Designing a minibinder for an Acidobacteriota CHRD domain-containing protein

The target was a CHRD domain-containing protein from an Acidobacteriota bacterium.

Target sequence: MNGTRGRRGPMRALIVFGLLGLLGAAPGAQRGERFRGRLSVLPVDPATARTMSGSGEARATLTGHSLVITGTFEGLSSPATVAHIHRAPPARRGPVAFTVEVTTATSGEVSGSLELDDAQIQALRHSEYYVQIHTENNAGGEIRGWLMPQDPSR

Starting binder sequence: GLLDLDGDEEIYEFLKEAAKEMIEEVEIEVSEEDLDILIELALILYKLVKNQLKNMNSSDKALYYAESKEEVSESNDEVYKIAFLVAFKVALQ

Predicted complex (target, then binder):
């Protein structure tokens, strides 16, 4: 009697997982939401194509209203002068929102500790902030990257 | 020069063919002088872009392409715009 069909599992796993997810979910802000951006050379033009260089990575953790930013960079064409966080949707330029600390050299670190209001938190979650490092040769910016959510959205 | 024996010649020819294809696709007129400038600029941009891409994951690459394409679209320099897009197209392959 090997022709008997296996019993269909009537388990509604979606319902069970949904309920467990809702009941067991702590607010994500309690553990810290994580964000990451690869710092890459800004789009160049013929004048800057030979002189811009460098790369890096920025990471940020949001806990409640507190955003802690860390990052590293290397290979800039000239020493960094200032680092900012700008607000714009991905792939668009935008105004300075915050200033963060940066090593004033061709390689080093970026760091910041910021307090965000609710609207700024929503902007962060929608990938509307980018980190940008400015340099002596490239006052308009040399490398930048958008802070992208690292935790899966449900 | 702008070419050396380590593969610049092969990439130059690939960029040249990609540039001709893109010029025809977008239906613009490019003089022979501007085509030479375009291909030379595409080679410079290709090397920059390729170096930027080498440590990127797929999400990093997609975003970098999108931001670069948006920025280039604001330029008034048609030779530059085509050279950049050609360089990126080749570098992503």
């Amino acid at each position: 009697m090997n022709g008997t069909r296996g019993r269909r599992g009537p388990m509604r796993a979606l319902i069970v997982f949904g309920l467990l997810g809702l009941l067991g979910a702590a607010p994500g802000a309690q553990r810290g939401e994580r964000f990451r951006g690869r710092l890459s050379v800004l789009p160049v033009d013929p004048a800057t194509a030979r002189t811009m260089s460098g790369s890096g990575e920025a990471r940020a953790t949001l806990t409640g209203h507190s955003l802690v930013i860390t990052g590293t960079f290397e290979g800039l064409s000239s020493p960094a002068t200032v680092a900012h966080i700008h607000r714009a949707p991905p792939a668009r330029r935008g105004p300075v929102a915050f200033t963060v600390e940066v090593t004033t050299a061709t390689s080093g670190e970026v760091s910041g500790s910021l307090e965000l209001d609710d609207a700024q938190i929503q902007a962060l979650r929608h990938s509307e902030y980018y980190v940008q490092i400015h340099t002596e040769n490239n006052a308009g910016g040399e490398i930048r990257g958008w802070l992208m959510p690292q935790d899966p959205s449900r | 020069g702008l070419l050396d024996l380590d593969g610049d010649e092969e990439i130059y020819e690939f960029l040249k063919e990609a540039a001709k294809e893109m010029i025809e696709e977008v239906e613009i007129e490019v003089s022979e002088e501007d085509l030479d400038i375009l291909i030379e600029l595409a080679l410079i941009l290709y090397k920059l872009v390729k170096n930027q891409l080498k440590n990127m994951n797929s999400s990093d690459k997609a975003l970098y392409y999108a931001e670069s394409k948006e920025e280039v679209s604001e330029s008034n320099d048609e030779v530059y715009k085509i050279a950049f897009l050609v360089a990126f197209k080749v570098a992503l392959q």

All structures and changes in binding described here were predicted by a computational model, and none was measured.

Step 1. L48N+N57F vs. the reference, at this point the starting design: far weaker predicted binding. In the binder's second helix, L48 had rested against the target's V41 and V44, while N57, in a loop, only grazed the target's R36. The variant could not be placed reliably on the target, so its contacts were unknown. Asparagine is short and polar and may have covered the valines poorly, but the bulky phenylalanine could also have contributed.

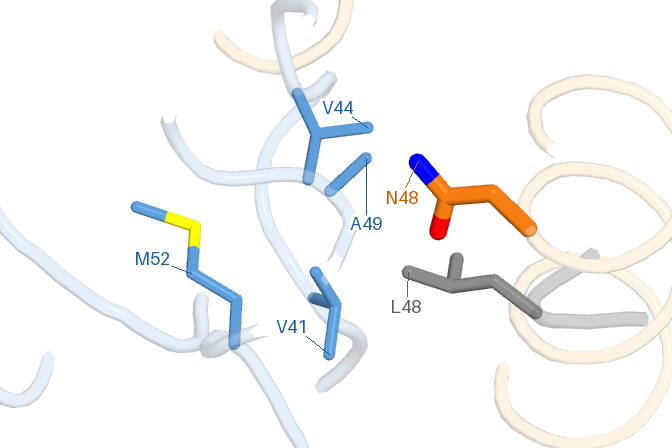
L48N laid onto the reference pose near target V41, V44, A49 and M52, with the old side chain gray, the new one orange and the target's residues blue. Each close-up shows one of several predicted models, with close polar atoms joined by dashes; some don't hold up in repeat predictions, and the text doesn't count them.

Step 2. When N57L+Y64P was introduced, the predicted verdict was severe impairment. Y64, in the binder's third helix, had lain against the target's S40 and hydrogen-bonded to the backbone of its V41. No dependable complex emerged for the variant. Proline cannot make that bond and tends to disrupt helices, which made it a likelier cause than the change at the peripheral N57.

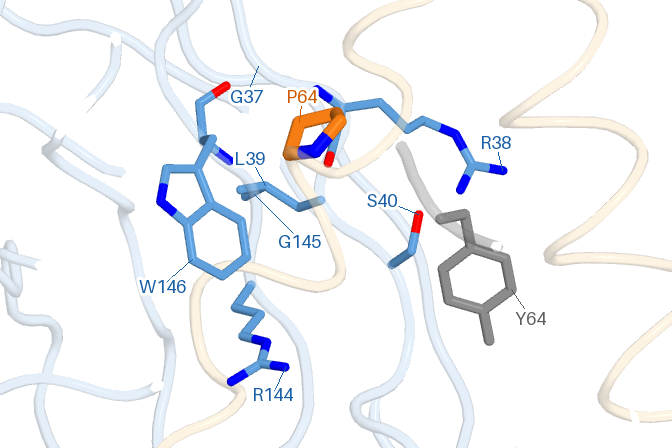
Y64P laid onto the reference pose near target R38, L39, S40 and W146.

Step 3. Against the reference, I44T+D60N+E71L was predicted to give a much poorer binder. I44, in the second helix, had touched the target's R50. In the third helix, D60 had formed a salt bridge with the target's R36 and leaned on R38, while E71 paired with the target's R93 and touched P43. The variant's placement was uncertain, but removing two acids that faced arginines was plausibly costly.

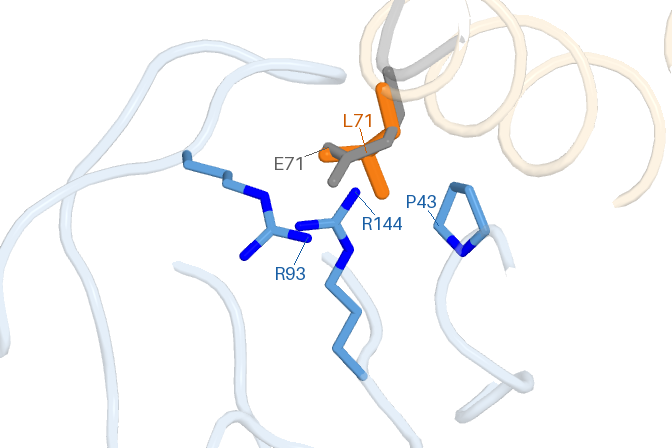
E71L laid onto the reference pose near target P43, R93 and R144.

Step 4. With D60N+E71N, the complex was expected to form far less readily, and again no trustworthy arrangement was found. This time the binder kept I44 and both replacements were polar. An amide can make hydrogen bonds but lacks the charge for a salt bridge, so the result suggested that at least one of the pairings with the target's R36 and R93 mattered.

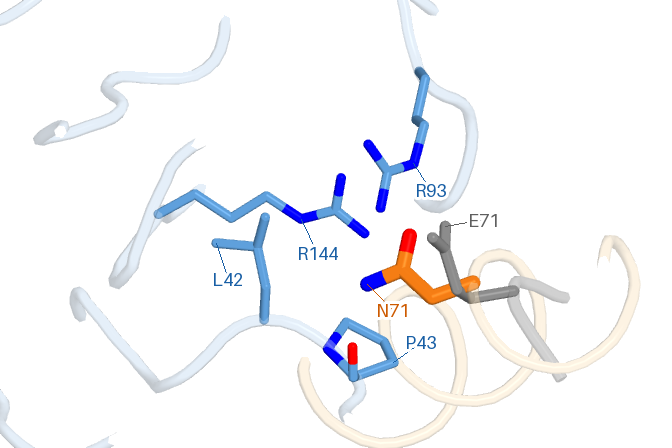
E71N laid onto the reference pose near target L42, P43, R93 and R144.

Step 5. When Y64R+Y80L+F84Y was applied, modelled contact with the target weakened sharply. Y80, in the binder's fourth helix, had covered the target's V44, D45 and P46 and hydrogen-bonded to the V44 backbone. F84 had no persistent contact. The new complex was too uncertain to read, but the binder had given up both tyrosines that bonded to target backbone, and R64 may also have been repelled by nearby target arginines.

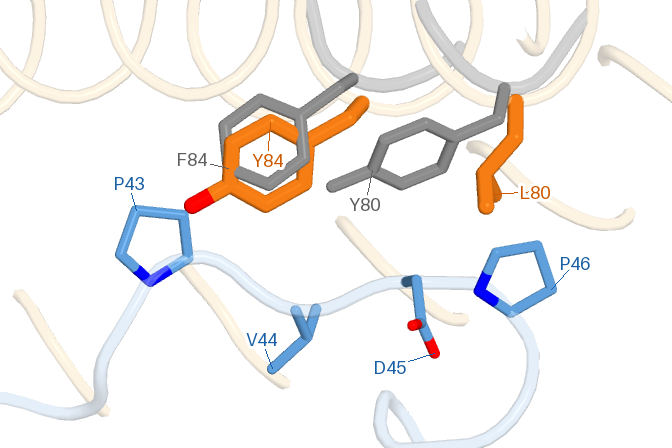
Y80L and F84Y laid onto the reference pose near target P43, V44, D45 and P46.

Step 6. L41I+Y64T appeared highly detrimental to predicted binding, leaving no credible docked structure. The binder's L41, in the second helix, had sat against the target's P46. Threonine retains a hydroxyl, but probably could not reach the target backbone as Y64 had. Both new residues also branch close to the main chain, which helices tolerate less well.

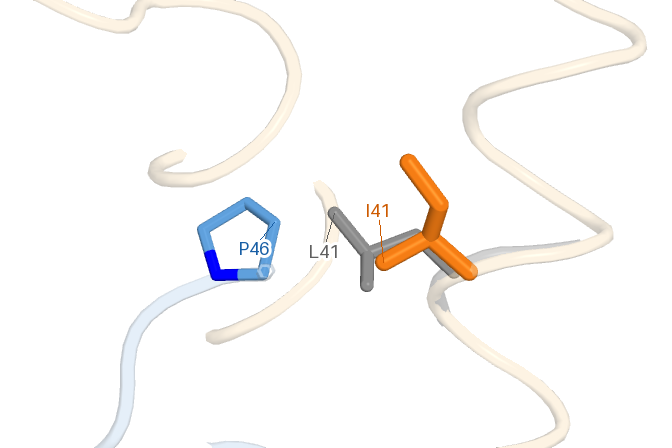
L41I laid onto the reference pose beside target P46.

Step 7. D60E+Y64H+E71D vs. the reference: much weaker in the prediction, with no reliable placement. Both acids kept their charge but changed length, and the binder's Y64 became a smaller ring. Pairing with the target's R36 and R93 may require the proper reach, although the loss of Y64 alone might have explained the outcome.

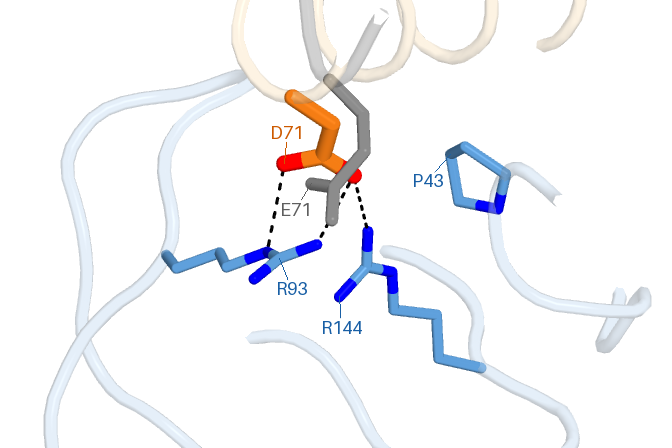
E71D with target P43, R93 and R144.

Step 8. Once I39V+L41Y was introduced, the computed verdict was improvement. Position 39, in the second helix, had no lasting target contact before or after. Y41 met the target's P46 as leucine had, and aromatic rings often stack well on proline, so it was the likelier contributor. Elsewhere, the binder's L45 and L48 gained contact with the target's P43, and Y64 with its L42. In exchange, L48 left the target's V44, E71 left P43, and E67 lost its salt bridge to R144. This variant became the reference.

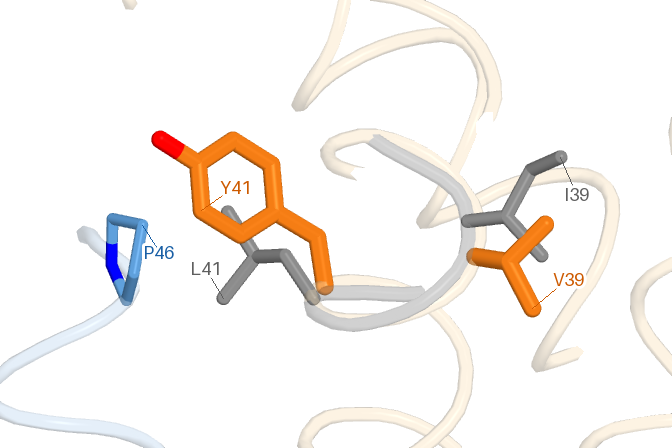
L41Y and I39V, shown with target P46.

Step 9. Compared with the new reference, Y41F+Q52V was predicted to leave a far poorer binder. F41 still touched the target's P46. Q52, in the second helix, had hydrogen-bonded through its backbone to the target's R38, bonded to the backbone of V41 and G54, and lain against S40 and V41. V52 kept only the nonpolar contact with V41. Losing that network probably outweighed the restored salt bridge between binder E67 and target R144, though the missing Y41 hydroxyl was not tested separately.

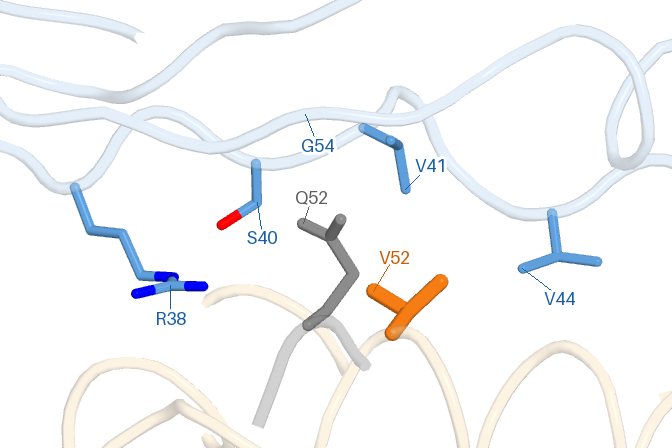
Q52V with target R38, S40, V41, V44 and G54.

Step 10. After the binder underwent L45N+E70Q, its complex was expected to form less readily. L45, in the second helix, had pressed on the target's P43, whereas N45 merely brushed V44. The binder's L48 also lost P43, although E71 regained it. In the third helix, Q70 touched the target's A91 just as E70 had. The contacts therefore pointed more toward the loss of nonpolar surface at position 45.

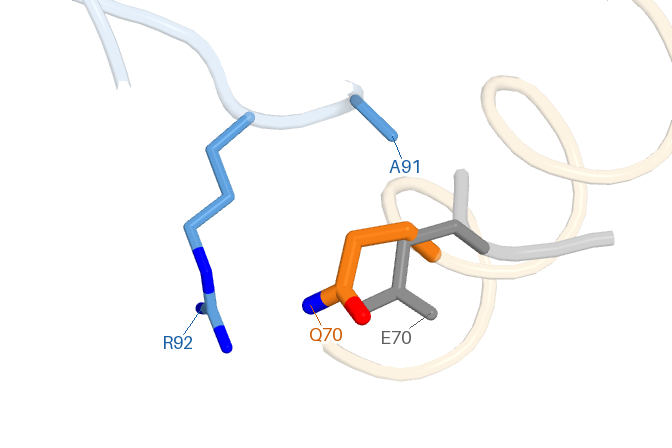
E70Q with target A91 and R92.

Step 11. With E40D+E67N+Y80R applied, predicted contact with the target weakened greatly, and the binder shifted position. Its E40 had skimmed the target's R50, and D40 made no steady contact. E67, in the third helix, had touched the target's L42, A91 and W146, while the shorter N67 bonded to the P90 backbone and met R92 instead. R80 hardly reached the target's P43 and V44, giving up the tyrosine's broad contact and backbone hydrogen bond. Changes at either 67 or 80 could have unseated the binder.

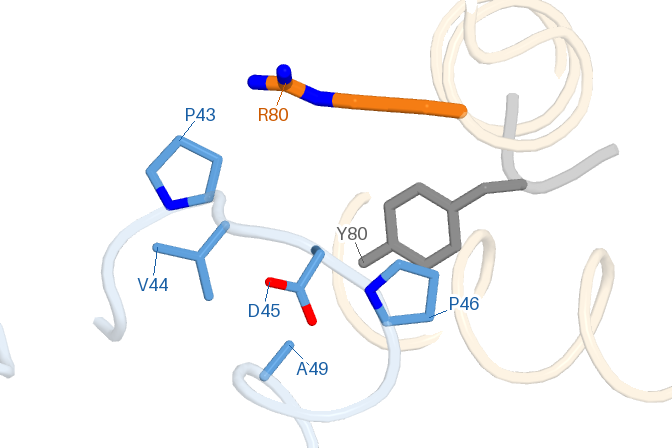
Y80R with target P43, V44, D45, P46 and A49.

Step 12. I44W+E71Y appeared strongly detrimental to modelled binding. W44 kept the isoleucine's contact with the target's A49 but lost R50. E71 had formed salt bridges with the target's R93 and R144, whereas Y71 touched P43 and hydrogen-bonded to D45. The binder's E67 picked up R144, but its L45 and L48 both came off P43. The new bonds apparently did not compensate for the lost charge at 71, the added bulk at 44, or both.

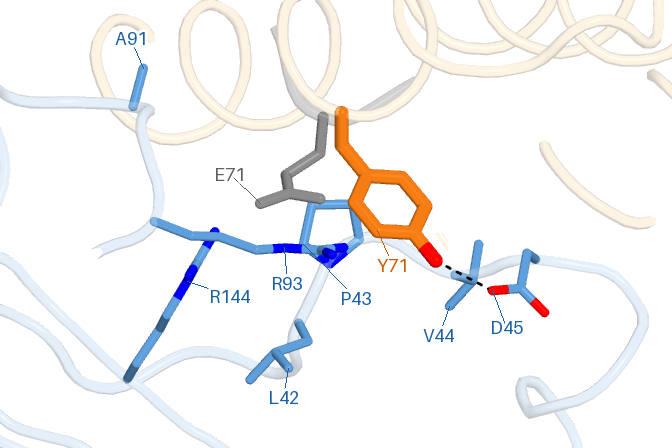
E71Y with target P43, D45, R93, R144 and their neighbours.

Step 13. L45I+L48K vs. the reference: stronger predicted binding. I45 stayed nonpolar and contacted the target's V44 in place of P43. L48 had touched the target's V41, P43 and A49, while K48 lay along V44 and A49 and hydrogen-bonded to the backbone of A49 and M52. Lysine has a long hydrocarbon stem and a tip that can donate to carbonyls, which may explain why it suited a position where the short asparagine of step 1 seemingly did not. The binder's Q52 also gained a hydrogen bond to the target's R38, although I44 lost its contacts. Both mutations were carried into the new reference.

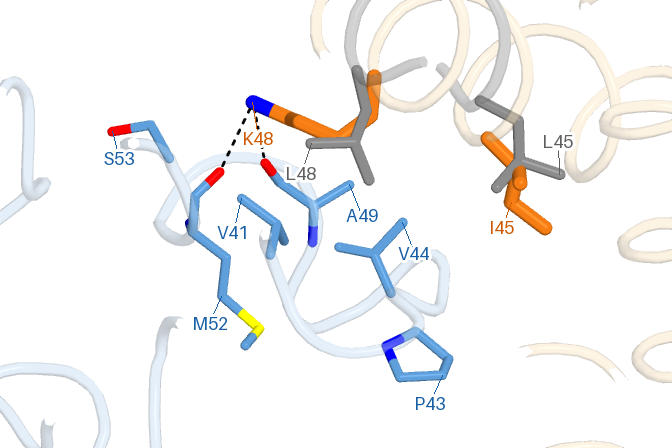
L48K and L45I with target V41, P43, V44, A49, M52 and S53.

Step 14. On introducing E67Q+I82L, the predicted verdict was essentially no change. Q67 preserved the glutamate's contacts with the target's A91 and W146 and added P90. Position 82, in the fourth helix, had no steady target contact in either form. Read alongside E67N in step 11, this suggested that length mattered more than charge at 67. The reference stayed as it was.

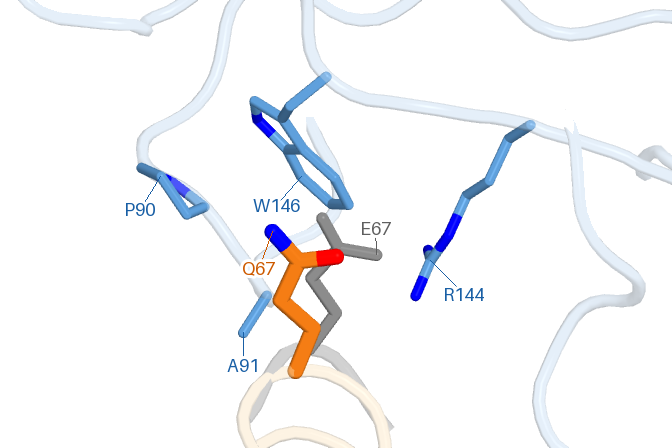
E67Q with target P90, A91, R144 and W146.

Step 15. Against the reference, S59Q+E67Q+E70M was predicted to yield a better binder. All three sat in the third helix. Position 59 made no stable target contact, Q67 still touched the target's A91 and W146, and M70 touched A91 as glutamate had, so the contacts did not explain the gain. Since E67Q had looked neutral in step 14, methionine's nonpolar fit against alanine or glutamine's greater helix preference over serine may have helped. All three mutations were kept.

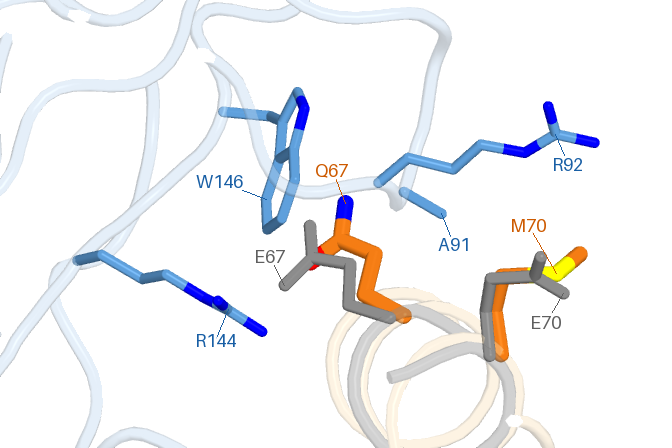
E67Q and E70M with target A91, R92, R144 and W146.

The best design overall came from step 15 and carried I39V+L41Y+L45I+L48K+S59Q+E67Q+E70M. It was predicted to bind far better than the starting design, and its interface was modelled with confidence.

Final binder sequence: GLLDLDGDEEIYEFLKEAAKEMIEEVEIEVSEEDLDILVEYALIIYKKVKNQLKNMNSQDKALYYAQSKMEVSESNDEVYKIAFLVAFKVALQ

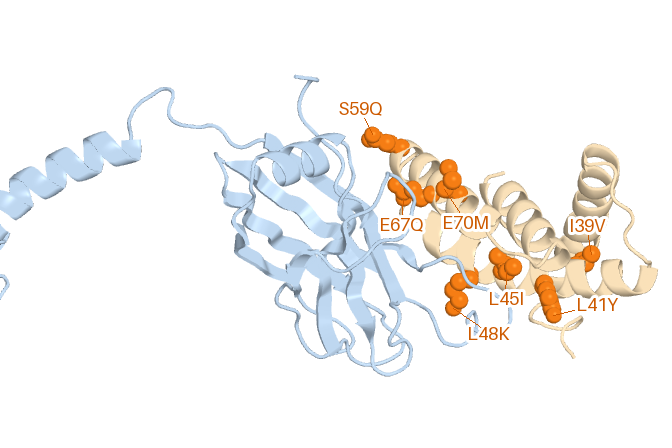
The whole final complex, with the target pale blue, the binder pale orange and the side chains that differ from the start as orange spheres.

Because mutations always came in groups, the lessons for individual positions remained inferences. The predictions favored side chains able to hydrogen-bond to the target's exposed backbone: binder Q52 to V41 and G54, Y64 to V41, Y80 to V44, and K48 to A49 and M52. They also favored acids facing the target's arginines, with binder D60 paired to R36 and E71 to R93 and R144.

Around these anchors, the preferred binder had a tyrosine at 41 against the target's P46, a nonpolar residue at 45, and V72 and F84 covering the target's P43. Its M56 and L63 rested on the target's R38 and M148. Beside the target's A91, glutamine or glutamate suited binder position 67, and methionine was accepted at 70. The changes to avoid were short polar residues at 45, 48 or 67, proline within the third helix, and replacement of the binder's Q52, D60, Y64, E71 or Y80, since every variant that altered one of those five was predicted to bind far worse.